Designing a nanobody against a HypC/HybG/HupF family chaperone

The target is a HypC/HybG/HupF family hydrogenase formation chaperone from an Acidimicrobiia bacterium.

Target sequence: MCIGVPGQIVSISEAHAIVDFNGTSRNVSLLTLPEALAGDWIIAHSGFAVKRISPEEATESIKYLVDALDGPDVGSNTEGSIV

Starting nanobody, numbered sequentially like the target: QVQLQESGGGLVQAGGSLTLSCAVSGLTFSNYLLGWFRQAPGKEREFVAAIFSSDGATYYTDSVKGRFTISRDNAKNTVFLQMNSLKPEDTAVYYCAAILHRYSPTYNGYYDEVYWGQGTQVTVSS

The predicted pose of the binder on its target:
């Protein structure tokens, strides 16, 4: 199953965006989602914005990721990247 | 060198179907997007569909969801776009593309490295 990584667009410049992924900023291409605007929540895959999502969808997606990392079988800190 | 060649375009009546093919050669990168873009007369080129090499995930622009399907045959290095329920608004030149989102230390920045095909005309008559 492929689950993209949710993030919020902070700024846009020349078909690229700086996107905040739960505290970590990354450059993301908007070639695949040119209608995106600053403040939008998006799903990223391999450095591309592939879908706009609602704030509600983003909240659920973040909850899912947090629960998967900090679930009942958590025995250590996790610092992994989500791609 | 990366080369992309589209085929399968043509004239079709509204409600009809076409399958576009894109032969891909020369790709040496493992994390790339293969996709279809289209350009209607007087309009800018727009994204249609993408498939990622890493996991086969697919994404579509909203206007084609449920009607178009992107797929690939890794053994033949071929990408397909199945277009069903075609509408006059789908009339355009369709371009296959291979795209990488890259960081350049020389330019200290990110850019998209895009390889385009020559395009194939799709015309949908009412």
């Amino acid at each position: 199953m492929c689950i993209g990584v949710p993030g919020q667009i902070v700024s846009i410049s020349e078909a690229h965006a700086i996107v905040d992924f739960n505290g970590t900023s990354r450059n993301v291409s908007l070639l695949t989602l040119p209608e995106a605007l600053a403040g939008d929540w998006i799903i990223a895959h391999s450095g591309f914005a592939v879908k706009r999502i609602s704030p509600e969808e983003a909240t659920e997606s973040i909850k899912y990721l947090v629960d998967a990392l900090d679930g009942p079988d958590v025995g250590s800190n996790t610092e992994g990247s989500i791609v | 060198q990366v080369q992309l060649q589209e085929s399968g375009g043509g004239l079709v009546q509204a409600g009809g179907s076409l399958t576009l093919s894109c032969a891909v050669s020369g790709l040496t990168f493992s994390n790339y997007l293969l996709g279809w873009f289209r350009q209607a007369p007087g309009k800018e080129r727009e994204f249609v569909a993408a498939i990622f090499s890493s996991d086969g995930a697919t994404y579509y622009t909203d206007s084609v969801k449920g009607r178009f399907t992107i797929s690939r045959d890794n053994a033949k290095n071929t990408v397909f776009l199945q277009m069903n329920s075609l509408k006059p608004e789908d009339t355009a030149v369709y371009y296959c593309a291979a795209i990488l989102h890259r960081y350049s230390p020389t330019y200290n920045g990110y850019y998209d490295e895009v390889y385009w095909g020559q395009g194939t005309q799709v015309t949908v008559s009412s």

All structures here are computed, as is every verdict on whether an edit strengthens, weakens or preserves binding; nothing is measured.

1. Are D55Y in CDR2 and Y110F in CDR3 tolerated without loss of predicted affinity? No, predicted affinity falls sharply. In the starting nanobody, D55 hydrogen-bonds to target H45 and Y110 rests against target N27. The edited design has no reliable modelled pose. Trading a small carboxylate for a bulky ring may disrupt the pairing with H45, but either edit could be responsible.

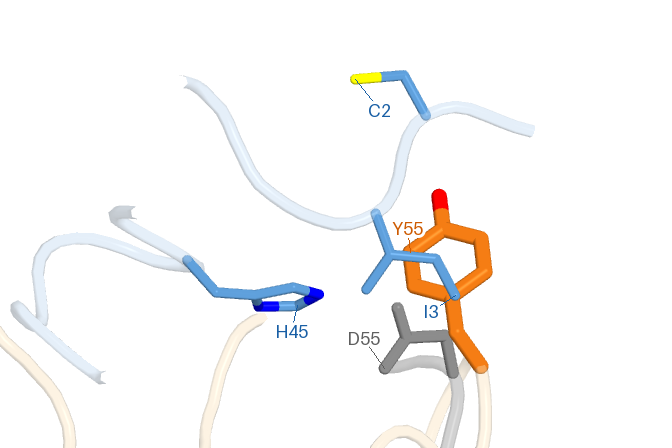
D55Y beside target C2, I3 and H45, with the old side chain gray, the new one orange and the target's residues blue. Only one of the repeated predictions is pictured each time, with dashes for its possible hydrogen bonds; the discussion ignores those that don't recur across predictions.

2. Weaker or stronger: the binder with F52K in CDR2 and Y110K in CDR3? Much weaker, by prediction. The binder's F52 lies against target H45, S46, F48 and V50, and Y110 against target N27. With both rings replaced by lysines, no convincing complex emerges. A charged, flexible chain probably suits the largely nonpolar patch under F52 poorly.

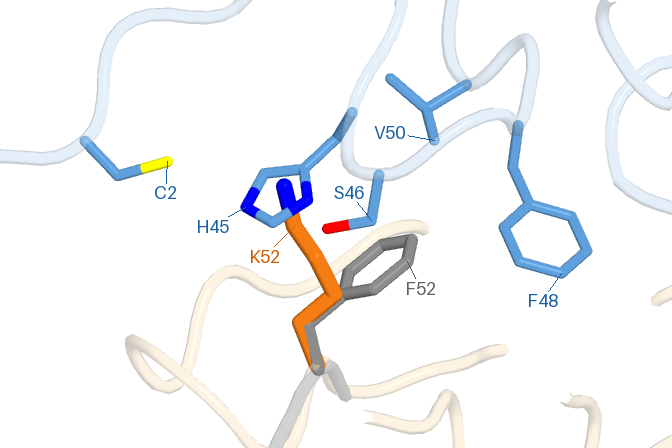
F52K, overlaid on the earlier design's pose, with target H45, S46, F48 and V50.

3. Could you tell me whether D55V with A57T, both in CDR2, improves predicted affinity? No, predicted affinity drops steeply, and the binder's placement becomes uncertain. Valine cannot reproduce the hydrogen bond from D55 to target H45, and threonine adds bulk where A57 only grazes that histidine. Either could contribute.

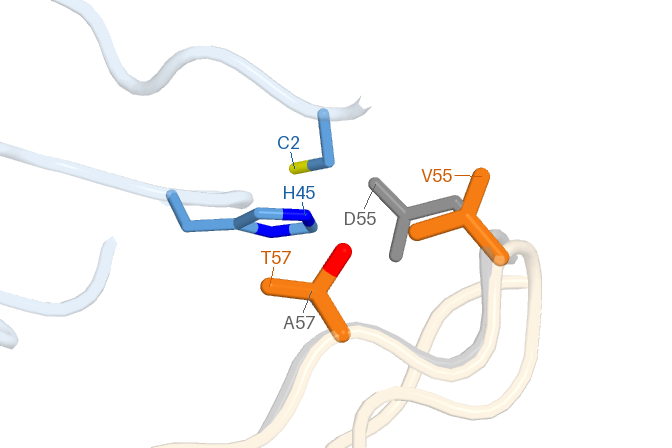
D55V and A57T, overlaid on the earlier design's pose, with target C2 and H45.

4. Can CDR2 take F52D and S54L without loss of predicted affinity? No, the predicted loss is large, and no dependable pose remains. Aspartate puts a charge where F52 covers target F48 and V50, while leucine enlarges S54, which just brushes target H45 and S46. Both charges now fare badly at binder position 52, suggesting a need for a nonpolar surface, though each comes with a second edit.

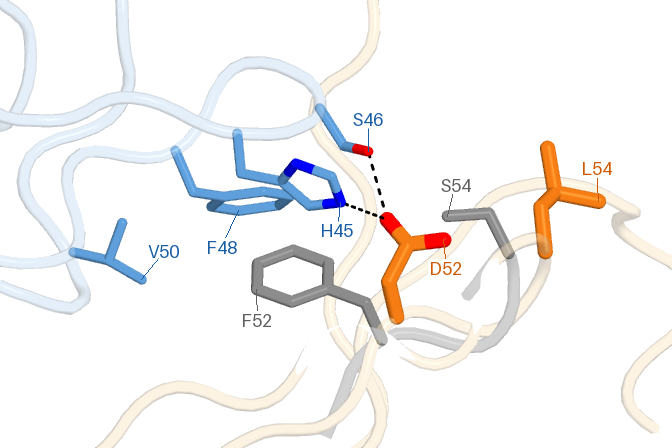
F52D and S54L with target H45, S46, F48 and V50.

5. Weaker or stronger: the binder with S54Y and Y59H in CDR2? Weaker, the prediction says. The binder's Y59 packs against target H45 and V50. Histidine keeps the V50 contact and hydrogen-bonds to that residue's backbone, but leaves H45, which binder A57 now meets. Y54 finds no lasting contact where serine had a faint one. A new hydrogen bond does not guarantee a better design.

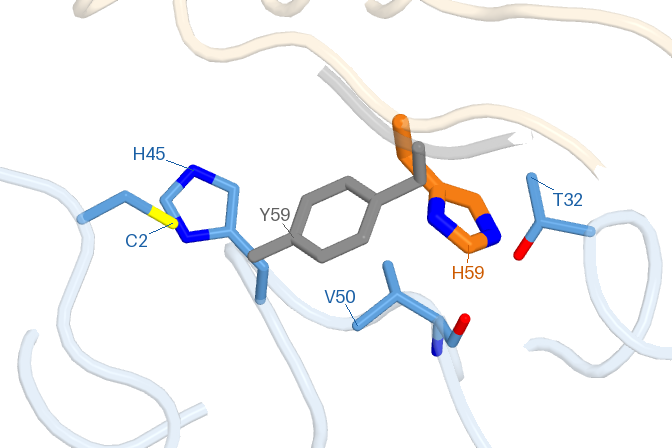
Y59H with target C2, T32, H45 and V50.

6. Would you tell me whether N31D in CDR1 improves predicted affinity? No, predicted affinity is about steady. Neither asparagine nor aspartate holds a contact with the target here, so the added charge has no evident partner. Elsewhere, binder D112 loses its hydrogen bond to target H16 at no apparent cost. The starting sequence remains the best design so far.

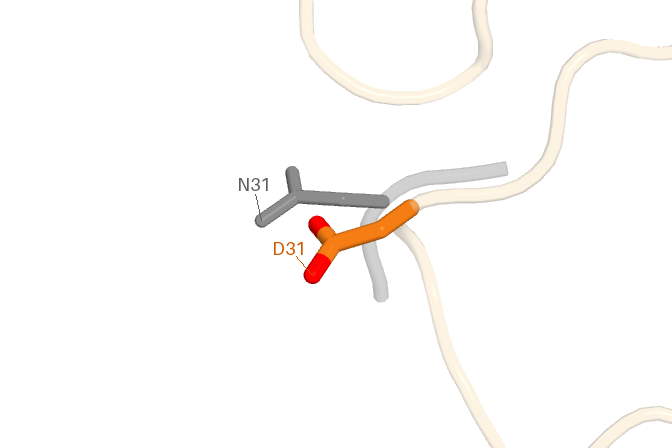
N31D, with no target residue near enough to be drawn.

7. Are T58A in CDR2 and L100R in CDR3 tolerated without loss of predicted affinity? Yes, and predicted affinity even improves. Binder position 58 makes no consistent contact before or after, and R100 only skims target F48, as leucine does. The shifts are elsewhere: framework F37 now packs against target L31, while binder D112 gives up its L31 contact and its bond to target H16. The effect may be indirect, and neither edit can be credited alone. Both are carried forward in the best design so far.

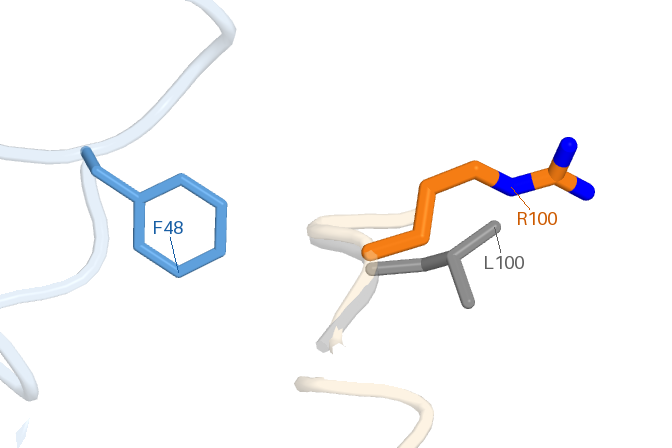
L100R beside target F48.

8. Weaker or stronger: the binder with D55E in CDR2? Weaker, as computed. In the best design so far, D55 both hydrogen-bonds to target H45 and packs against it. Glutamate keeps the charge and the bond but loses the packing. Its extra methylene seems to spoil a close fit, so length appears to matter as well as chemistry.

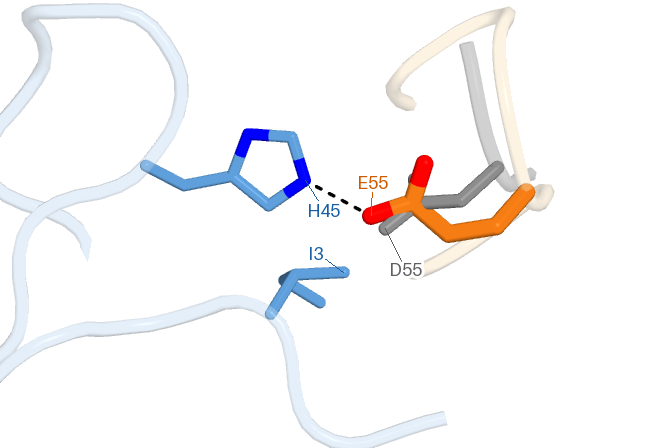
D55E with target I3 and H45.

9. I'd be obliged to know whether Y59G in CDR2 with Y110F in CDR3 improves predicted affinity. No, predicted affinity drops. Glycine abandons the contacts that Y59 makes with target H45 and V50, whereas F110 still lies against target N27. The missing side chain at binder position 59 is the likelier cause, although the edits are not separated.

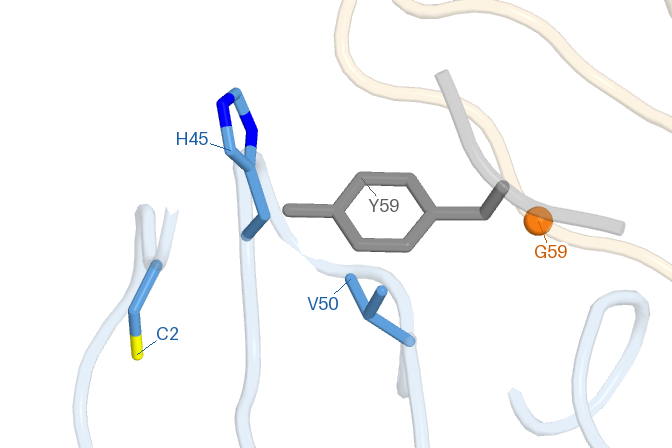
Y59G with target C2, H45 and V50.

10. Are Y59L in CDR2 and I99S in CDR3 tolerated without loss of predicted affinity? Yes, predicted affinity is essentially unchanged. Leucine keeps the tyrosine's contact with target V50 and exchanges target H45 for T32. Serine only grazes target L31 and F48, against which isoleucine packs, and binder H101 gains a contact with target H16. Gains and losses may cancel. Neither edit is kept.

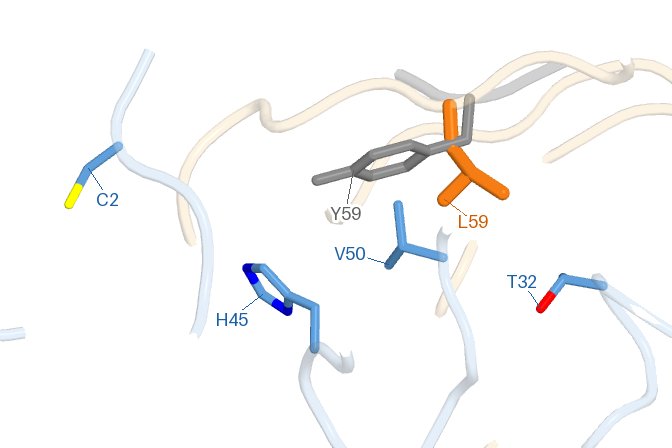
Y59L with target C2, T32, H45 and V50.

11. Weaker or stronger: the binder with Y110W in CDR3? Neither, in the prediction. Tryptophan rests on target N27 as tyrosine does, and binder H101 picks up target H16. The larger ring appears to fit but finds no additional partner, and the best design so far stays as it is.

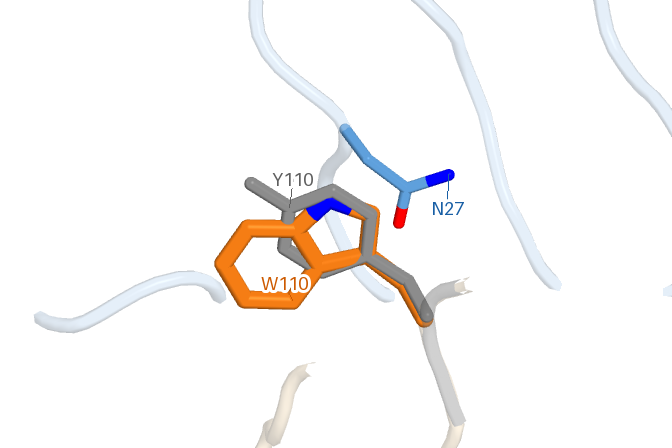
Y110W beside target N27.

12. Could you say whether Y110L with Y111W, both in CDR3, improves predicted affinity? No, predicted affinity falls a long way, and the complex cannot be modelled with confidence. Leucine removes the flat ring lying on target N27, and tryptophan enlarges Y111, which has only a glancing contact with target H16. Lost ring packing or a crowded loop could each explain it.

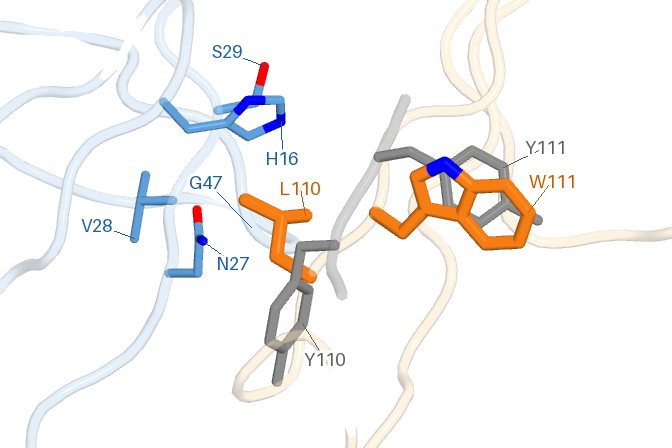
Y110L and Y111W with target H16, N27, V28, S29 and G47.

13. Are Y59L in CDR2 and D112S in CDR3 tolerated without loss of predicted affinity? No, much predicted affinity is lost, and the pose becomes unreliable. Beforehand, Y59 meets target H45 and V50, and D112 hydrogen-bonds to target S29. Since design 10 accommodates Y59L, albeit alongside I99S, suspicion falls on D112S. A shorter, uncharged serine may be unable to hold S29.

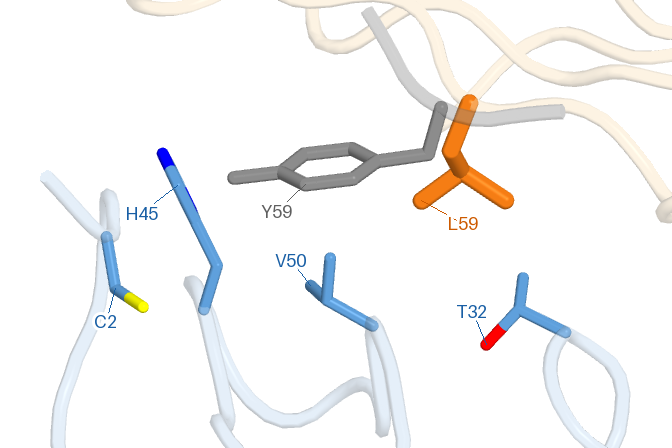
Y59L with target C2, T32, H45 and V50.

14. Weaker or stronger: the binder with S53T in CDR2? Stronger, according to the prediction. Neither serine nor threonine makes a persistent contact with the target, so the contacts do not explain the gain. The branched side chain might steady the loop carrying binder F52 and D55. S53T joins T58A and L100R in the best design so far.

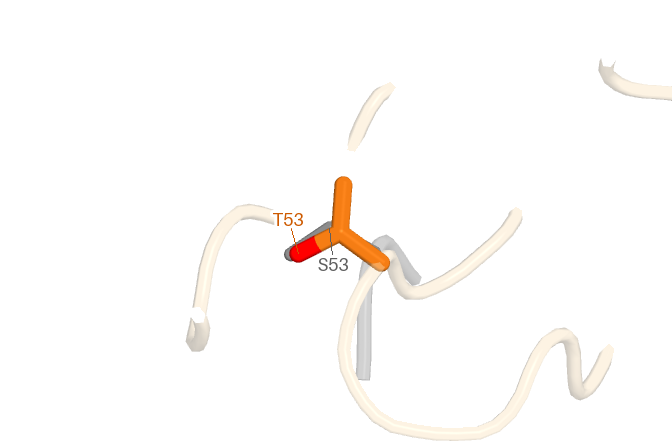
S53T, with no target residue close enough to appear.

15. Would you kindly tell me whether I99F in CDR3 improves predicted affinity? No, predicted affinity drops. Phenylalanine keeps the isoleucine's contacts with target L31 and F48 and adds target T32. However, binder F52 loses target F48, and binder H101 loses target V28. The larger ring seems to win its own contact by displacing its neighbours.

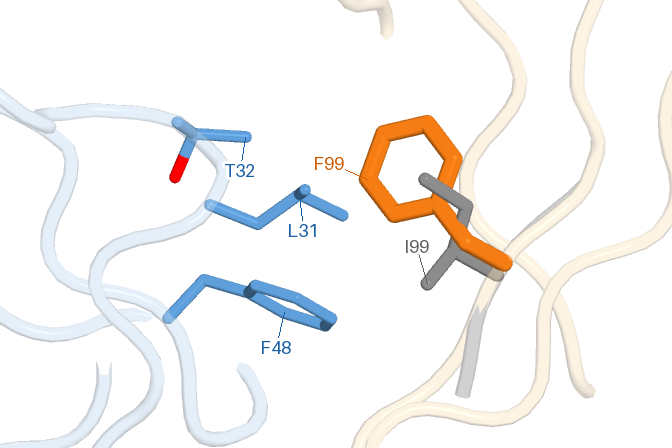
I99F with target L31, T32 and F48.

16. Is E113D in CDR3 tolerated without loss of predicted affinity? No, predicted affinity is lost. Neither acid has a stable contact with the target, which leaves the result unexplained. Shortening the side chain might alter the loop beside binder D112, but that is conjecture.

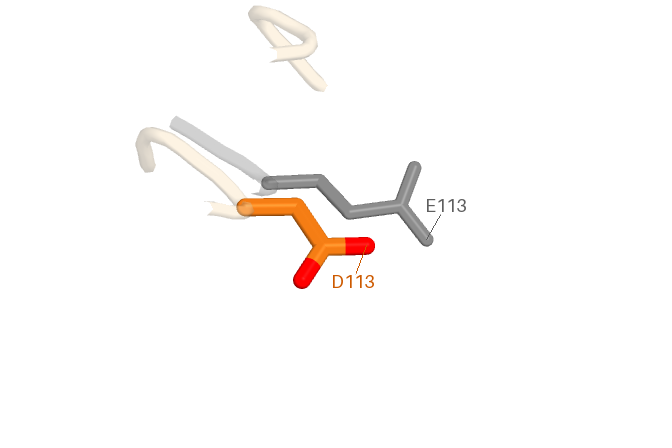
E113D, with no target residue within drawing range.

17. Weaker or stronger: the binder with H101S in CDR3? Weaker, as modelled. The binder's H101 hydrogen-bonds to target N27, including its backbone, and packs against target V28, S29, G47 and F48. Serine keeps only F48. Binder Y110 and D112 gain contacts with target H16, apparently without making up the difference. Histidine's ability to fill space while forming hydrogen bonds probably suits this partly polar site.

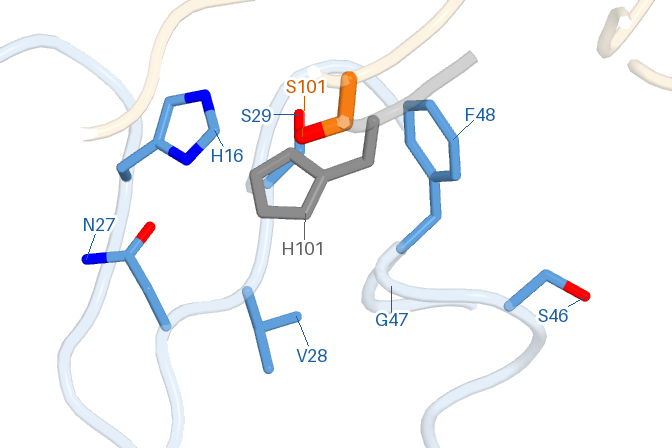
H101S with target H16, N27, V28, S29, G47 and F48.

18. I'd be grateful to hear whether Y59F in CDR2 improves predicted affinity. No, predicted affinity drops sharply. In the best design so far, Y59 packs against target V50; phenylalanine keeps that contact and adds target H45, so the contacts do not account for the loss. Only the hydroxyl is removed, yet it cannot simply be called essential, because leucine also lacks it and is tolerated in design 10.

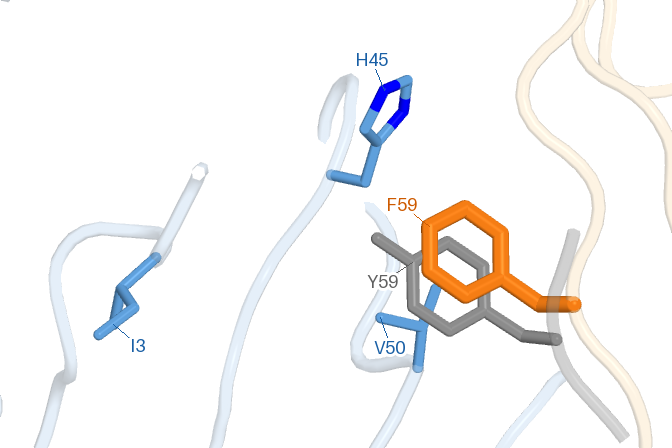
Y59F with target I3, H45 and V50.

19. Are Y110W and V114A, both in CDR3, tolerated without loss of predicted affinity? Yes, and predicted affinity even rises. W110 keeps the tyrosine's contact with target N27, and binder H101 adds packing against that same residue. Binder position 114 has no regular contact as valine or alanine. Y110W alone is neutral in design 11, but that design lacks S53T, so the gain could come from V114A or from the combination. Both edits are kept.

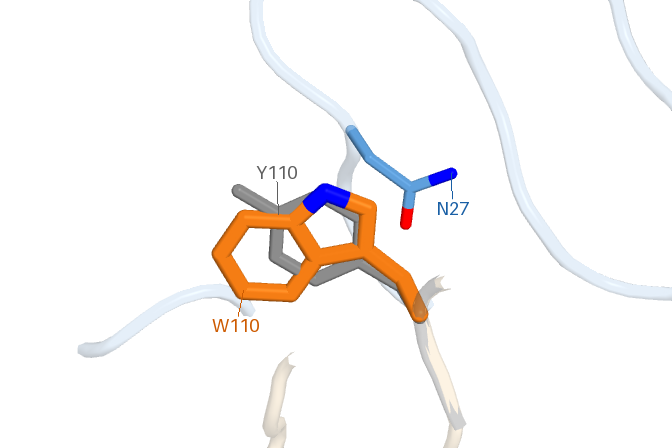
Y110W beside target N27.

Design 19 is the best overall. It carries S53T, T58A, L100R, Y110W and V114A, has a confidently modelled interface, and is predicted to bind far better than the starting nanobody.

Final sequence: QVQLQESGGGLVQAGGSLTLSCAVSGLTFSNYLLGWFRQAPGKEREFVAAIFTSDGAAYYTDSVKGRFTISRDNAKNTVFLQMNSLKPEDTAVYYCAAIRHRYSPTYNGWYDEAYWGQGTQVTVSS

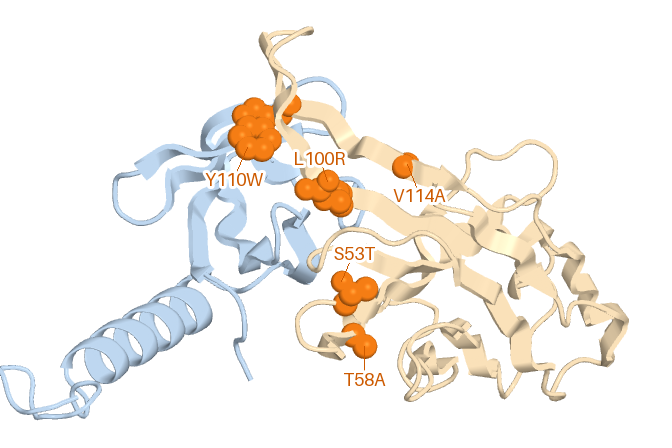
The whole final complex, with the target pale blue, the binder pale orange and the side chains that differ from the start as orange spheres.

Against this target, the predictions favor nonpolar cover for target L31, T32, F48 and V50. Binder F52 spans target H45, S46, F48 and V50, and the medium-sized I99 meets L31 and F48. They are supported by binder L33 on F48 and by framework F37 and F47 on L31 and T32. Tyrosine is the safest choice at binder position 59, over target V50, although leucine is tolerated when paired with I99S.

Around that patch, the predictions favor closely fitted polar partners: a short aspartate at binder position 55 for target H45, histidine at 101 for target N27 and its neighbours, and probably aspartate at 112 for target S29. Binder position 110 does best with tyrosine or tryptophan against N27.

The predictions discourage charge at binder position 52, replacing D55 or E113 even with the other acid, a bulky ring at 99, serine at 101, and phenylalanine or glycine at 59, though the evidence for 52 and for glycine comes from paired edits. Framework D62 sits near the like-charged target E35, a possible repulsion that remains untested. Overall, the predictions favor preserving the main contacting residues and tuning those beside them, where four of the five retained edits lie, while checking each edit, since even a conservative one can be costly.